# Exploring a minibinder against a carrier domain-containing protein

The target is a carrier domain-containing protein, and the sequence used here may represent just one domain of it.

Target sequence: MHPQQNLQEVISKAFGIPANDITDELEYQSIPEWDSVSHLVLVTELEAAYGITIELEDVLTMGSVAKIKELLKKYNVEEKAIS

The binding site is mostly helical, a patch of hydrophobic side chains accompanied by several negatively charged glutamates. Facing it is a minibinder of 71 residues.

Starting design: PSREERRELREAARNIVEIMGELAEVYPEFESPEELRRFAERRIREASSSPRMRKLMRKWARKIIKWLARQ

Folding the sequences together gives this model.
């Protein structure tokens, strides 16, 4: 079994930004790198990284890193990957 | 994933955004999820010849069609 990727690494690669720039308060469209296209890239990468299927209703609620963390806990992603 | 794979994924995501918008526009004119699936399949095949990218686009089409059907 492969270790799960850290959430900050997944977000960093999806948006093309440094992991250090990723705070809980970072929001959809607050930076140009987080737009509708990269949002779908992020969802795709999260599903692949954690072996989950995120429903569209939940995709529409993922407006900040804090909300992404809450959502991943709902989908039973391990807390160590999320922190 | 490689730089090339990331570029492919982003291009597929642009196509997905376009196709999802089209599904939302045509939804009021269609009477069934089956009609939406056929529309999506035609558009996906037009947008890409890559089996891998088509599979990803179908996954997203299923998400939006499922959501539309519940409204």
């Amino acid at each position: 079994m492969h270790p799960q990727q850290n959430l900050q690494e997944v977000i960093s690669k999806a948006f093309g930004i440094p992991a250090n720039d990723i705070t809980d308060e970072l929001e959809y469209q607050s930076i140009p790198e987080w737009d509708s296209v990269s949002h779908l890239v992020l969802v795709t990468e999260l599903e692949a990284a954690y072996g989950i299927t995120i429903e569209l209703e939940d995709v529409l609620t993922m407006g900040s890193v804090a909300k992404i963390k809450e959502l991943l806990k709902k989908y039973n992603v391990e807390e160590k990957a999320i922190s | 994933p490689s730089r090339e794979e990331r570029r492919e994924l982003r291009e597929a995501a642009r196509n997905i955004v376009e196709i999802m918008g089209e599904l939302a526009e045509v939804y009021p004119e269609f009477e069934s999820p089956e009609e939406l699936r056929r529309f999506a399949e035609r558009r996906i095949r037009e947008a890409s010849s890559s089996p891998r990218m088509r599979k990803l686009m179908r996954k997203w089409a299923r998400k939006i069609i499922k959501w539309l059907a519940r409204q």

The binder's first helix lies against target V37, L40, V41 and E45. Its third helix covers target V43, T44, L56, V59 and L60, and offers positive charges to E47, E55 and E57. Every structure and binding effect here comes from a computer model's predictions, and none is measured.

## Round 1: W60F

Binder W60, on the third helix, rests against target L40, V43 and V59 and hydrogen bonds to T44. With phenylalanine in its place, the modelled interaction gets much weaker.

F60 still touches L40 and V43, but loses V59 and the hydrogen bond, while binder W67 loses target L60. Phenylalanine is smaller and lacks tryptophan's ring NH, so both reach and hydrogen bonding probably matter. W60 stays.

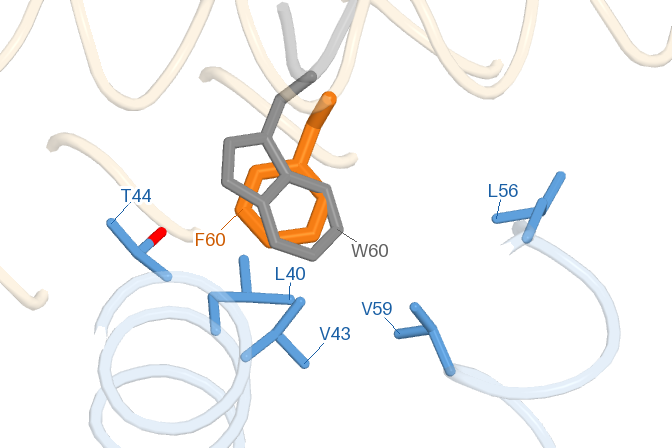
W60F beside target L40, V43, T44, L56 and V59, with the old side chain in gray, the new one in orange and target residues in blue. Throughout, dashed lines are the polar contacts of just the one model drawn; only those that persist from model to model count as bonds in the text.

## Round 2: R14M

On the binder's first helix, R14 leans on target V37. Changing it to methionine makes predicted binding weaker, and the change is dropped.

M14 touches the same valine, so the contacts do not explain the loss. One possibility is that arginine's positive charge suits this acidic target even without a salt bridge.

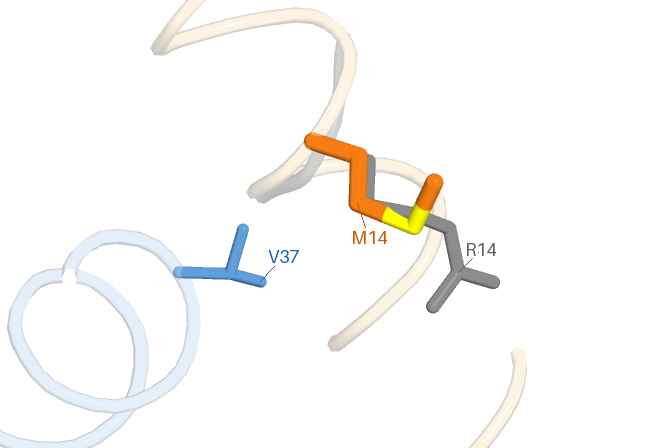
R14M next to target V37.

## Round 3: K63L

Binder K63, on the third helix, forms a salt bridge with target E47 and a hydrogen bond to the backbone of target I54. A leucine here leaves the design far less likely to bind, by the model.

L63 finds target L56 but can make neither polar interaction. Other binder residues suffer too: I16 loses target L40, W60 its hydrogen bond to T44, and K66 its salt bridge to E55. The new hydrophobic contact seems a poor trade, and lysine stays.

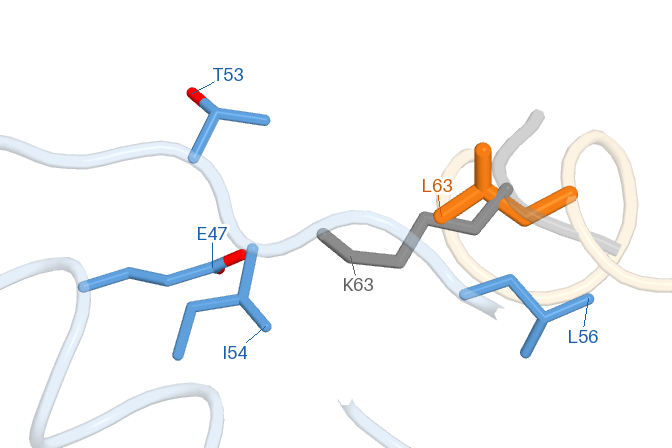
K63L among target E47, T53, I54 and L56.

## Round 4: A13R

The binder's small A13, on the first helix, sits against target V37 and now becomes arginine. Predicted binding is much weaker.

The model cannot place this variant on the target with confidence, so there are no reliable new contacts to read. A long, charged side chain probably does not fit where a methyl group did. The starting design remains the best design so far.

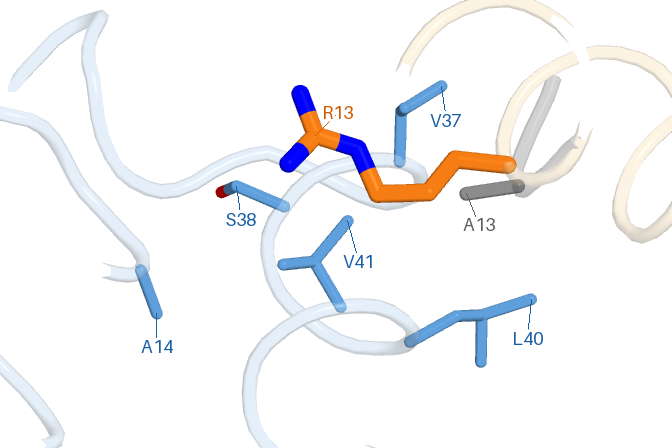
A13R laid onto the earlier design's pose, with target A14, V37, S38, L40 and V41.

## Round 5: I64M+R70K

Both changes fall on the binder's third helix, where I64 touches target L56 and R70 pairs with target E57. Together they make the modelled interaction stronger, and this becomes the best design so far.

M64 and K70 keep those same partners, and binder M20 now also reaches target L56. Flexible, unbranched methionine may settle around that leucine more easily, while lysine preserves the charge pair. Neither change is tested alone, so the credit cannot be divided.

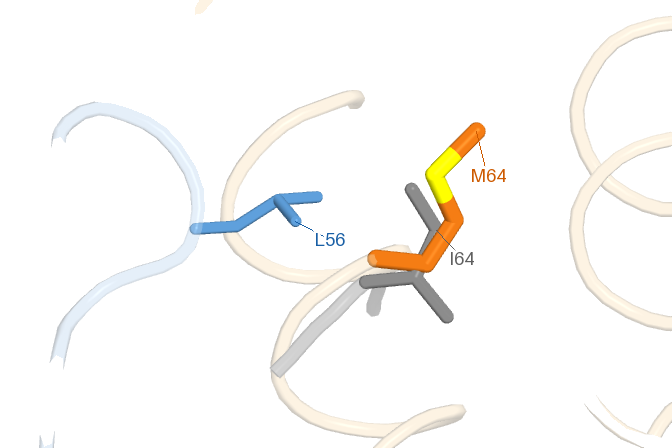
I64M beside target L56.

## Round 6: W60F

With M64 and K70 in place, binder W60 still meets target L40, V43 and V59 and hydrogen bonds to T44. Phenylalanine in this setting gives weaker predicted binding and is set aside.

As before, F60 holds only L40 and V43. Binder R10 gains a salt bridge to target D35, but binder L9, M20 and W67 lose target E45, L56 and L60, respectively. An aromatic ring alone appears unable to do tryptophan's job.

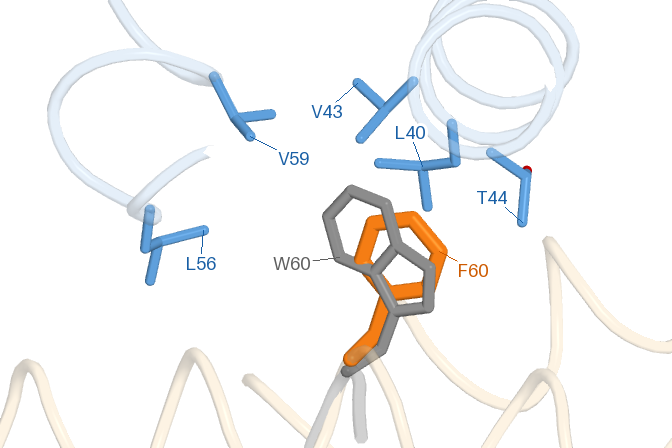
W60F surrounded by target L40, V43, T44, L56 and V59.

## Round 7: P33V

P33 lies on the binder's second helix and has no lasting contact with the target. Swapping it for valine leaves predicted binding about the same.

V33 does not engage the target either. A salt bridge appears between binder R10 and target D35, without evident benefit, and the change is not carried forward.

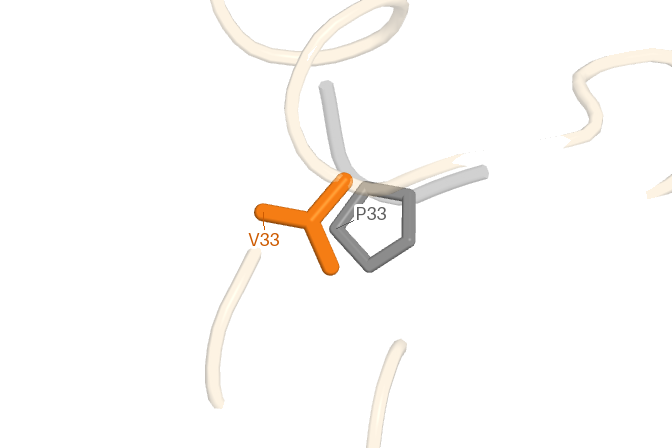
P33V, with no target residue near enough to draw.

## Round 8: R10N

Binder R10, on the first helix, only grazes target D35, V37, S38 and V41. When it becomes asparagine, the modelled interaction gets much weaker, so arginine is retained.

N10 brushes just V37 and V41. Binder L9 also loses target E45, and binder L56 loses target T44. The salt bridge seen in rounds 6 and 7 suggests that arginine's length and charge are useful near D35. Light contact does not necessarily mean a position is free to change.

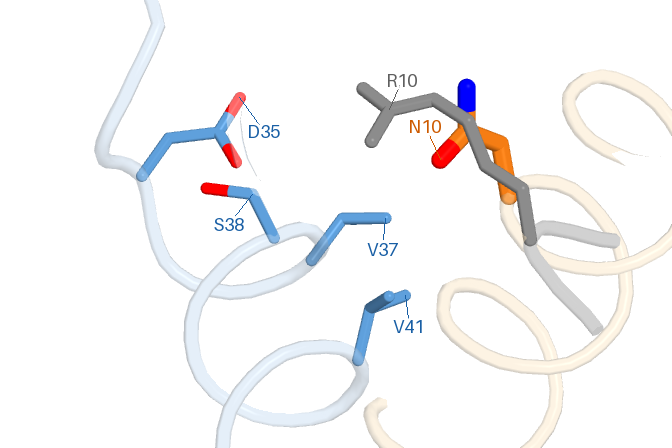
R10N near target D35, V37, S38 and V41.

## Round 9: W67V

Near the end of the binder's third helix, W67 spreads across target L56, E57 and L60. The valine variant is much less likely to bind, by the model.

V67 reaches only L56. Binder M20 loses that same target leucine, and binder W60 loses its hydrogen bond to T44. Valine is hydrophobic, but probably too small to cover the surface that the broad ring does. W67 is kept.

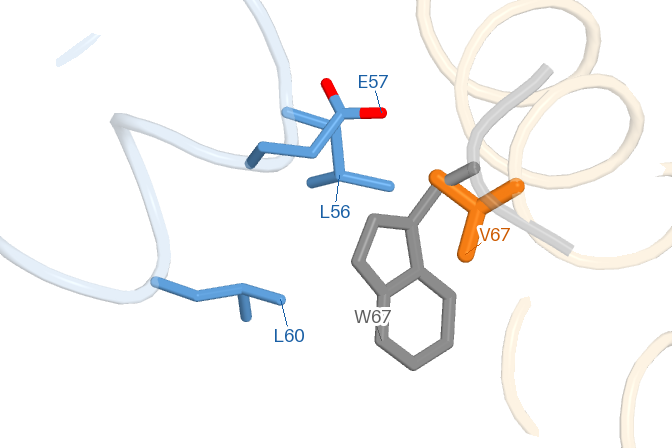
W67V facing target L56, E57 and L60.

## Round 10: A13Q+K63R

In the best design so far, binder A13 lightly brushes target V37, L40 and V41, while binder K63 engages target E47 and the I54 backbone. With glutamine and arginine in their respective places, predicted binding is far weaker.

Q13 presses against V41, while binder L9 loses target V41 and E45, and binder I16 loses L40. R63 keeps the salt bridge but not the backbone hydrogen bond. Crowding at position 13 would fit round 4, and the missing bond would fit round 3, but either change or both could be responsible. Neither is kept.

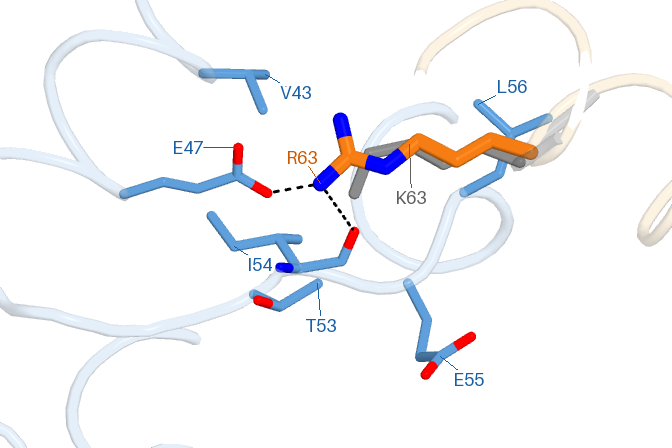
K63R with target V43, E47, T53, I54, E55 and L56.

## Round 11: P1S

The binder's first residue, P1, sits in a loop without any persistent target contact. Serine there makes the modelled interaction stronger, giving a new best design so far.

S1 has no steady partner on the target either, so the contacts leave this gain unexplained. Serine often caps the start of a helix, but such a role here is only a guess.

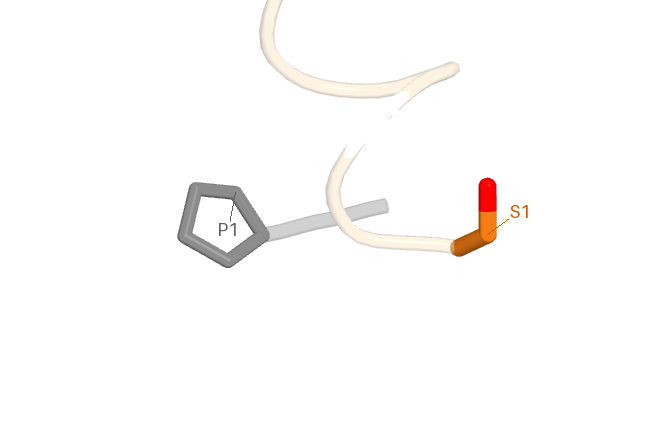
P1S with the old binder laid onto the new pose and no target residue close enough to draw.

## Round 12: R6H

Early in the binder's first helix, R6 currently lies against target K13. Histidine makes the design more likely to bind, by the model, and the change joins the best design so far.

H6 rests on the neighboring target A14 instead. Arginine put a positive charge beside a positive lysine, so a compact, mostly neutral ring may ease repulsion while fitting against the small alanine.

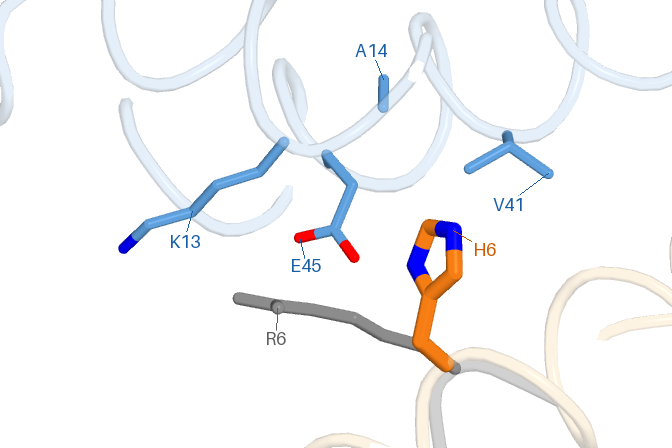
R6H alongside target K13, A14, V41 and E45.

## Round 13: H6N+I16N

Two residues on the binder's first helix become asparagine: H6, which touches target A14, and I16, which touches target L40. Predicted binding turns much weaker, and both changes are discarded.

N6 has no stable contact, and N16 only skims L40. Binder V17 shifts from target V37 to L40. A short, polar amide is probably a poor match for these nonpolar partners, although the cost of each change cannot be separated.

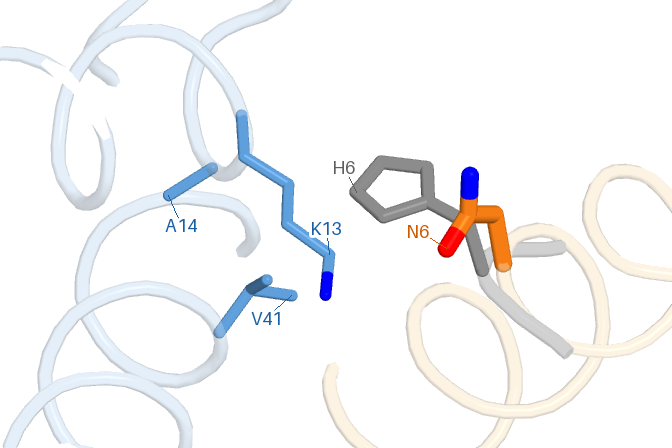
H6N near target K13, A14 and V41.

## Round 14: K63L

Binder K63 still links target E47 and the I54 backbone, now in a design carrying S1, H6, M64 and K70. Replacing it with leucine makes the modelled interaction far weaker.

L63 again trades those polar bonds for contact with target L56. Binder V17 gains target L40, but binder I16 loses it, M64 loses target L56, and W60 loses its bond to T44. Lysine stays, and the repeated pattern suggests it helps position the wider interface.

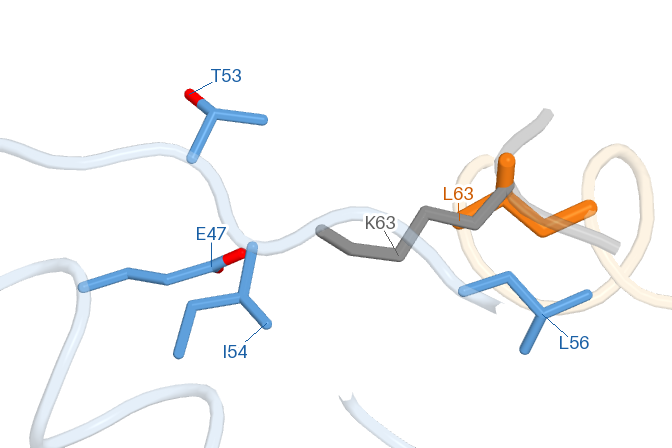
K63L beside target E47, T53, I54 and L56.

## Round 15: E4R

E4, on the binder's first helix, has no regular partner on the target. Reversing its charge with arginine leaves the design about as likely to bind, by the model.

R4 finds no partner either, and E4 is retained. Simply adding positive charge does not appear to be enough, even against an acidic target.

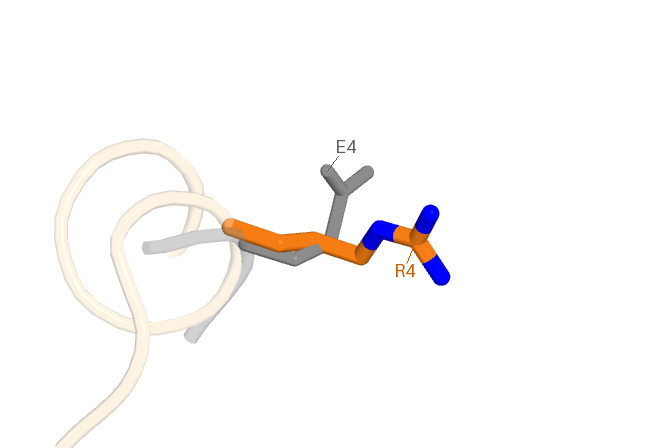
E4R, with no target residue within drawing range.

## Round 16: R37E

The opposite reversal comes at R37, on the binder's second helix, which makes no sustained target contact. The modelled interaction is essentially unchanged.

E37 also stays out of the interface, which probably explains why its charge matters so little. The change is not adopted.

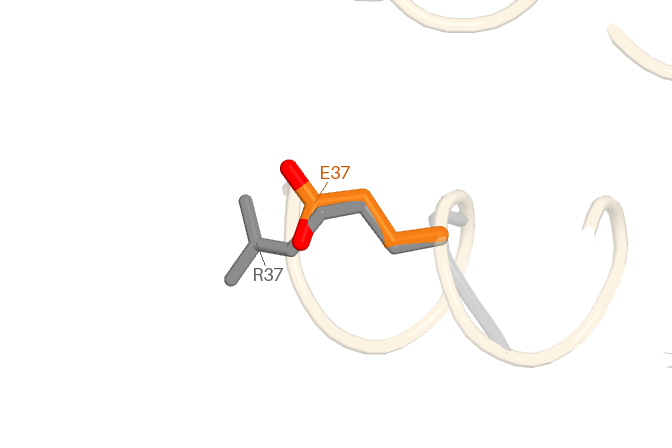
R37E, with no target residue close enough to show.

## The final design: P1S+R6H+I64M+R70K

The overall best is the design from round 12. Its predicted binding is much stronger than that of the starting design, and the model is confident in its interface.

Final sequence: SSREEHRELREAARNIVEIMGELAEVYPEFESPEELRRFAERRIREASSSPRMRKLMRKWARKMIKWLAKQ

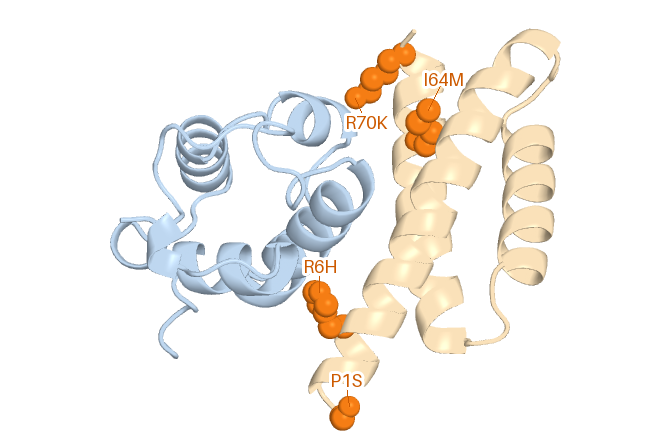
The whole final complex, with the target in pale blue, the binder in pale orange and the side chains changed by P1S+R6H+I64M+R70K as orange spheres.

## What this target wants from a binder

The predictions favor large aromatic side chains on the binder's third helix. W60 covers target L40, V43 and V59 while hydrogen bonding to T44, and W67 spans target L56, E57 and L60. Around them, binder lysines meet target glutamates: K59 and K63 pair with E47, K66 with E55, and K70 with E57. K63 also reaches the target's I54 backbone. Binder M64, against target L56, is favored in combination with K70.

On the first helix, the favored design sets hydrophobic L9, I16 and V17 against the patch around target V37, L40 and V41. It keeps a small alanine at position 13 and arginines at 10 and 14, and places histidine at 6 against target A14. Serine at position 1 helps in the model for reasons the contacts do not reveal.

The predictions argue against shrinking either tryptophan, giving up K63's polar bonds for a hydrophobic contact, crowding position 13, or putting the neutral residues tried here in place of R10 and R14. Asparagines at 6 and 16 together also fare poorly. Charge reversals away from the interface make little predicted difference, so charge seems most useful where it can reach an opposite charge on the target.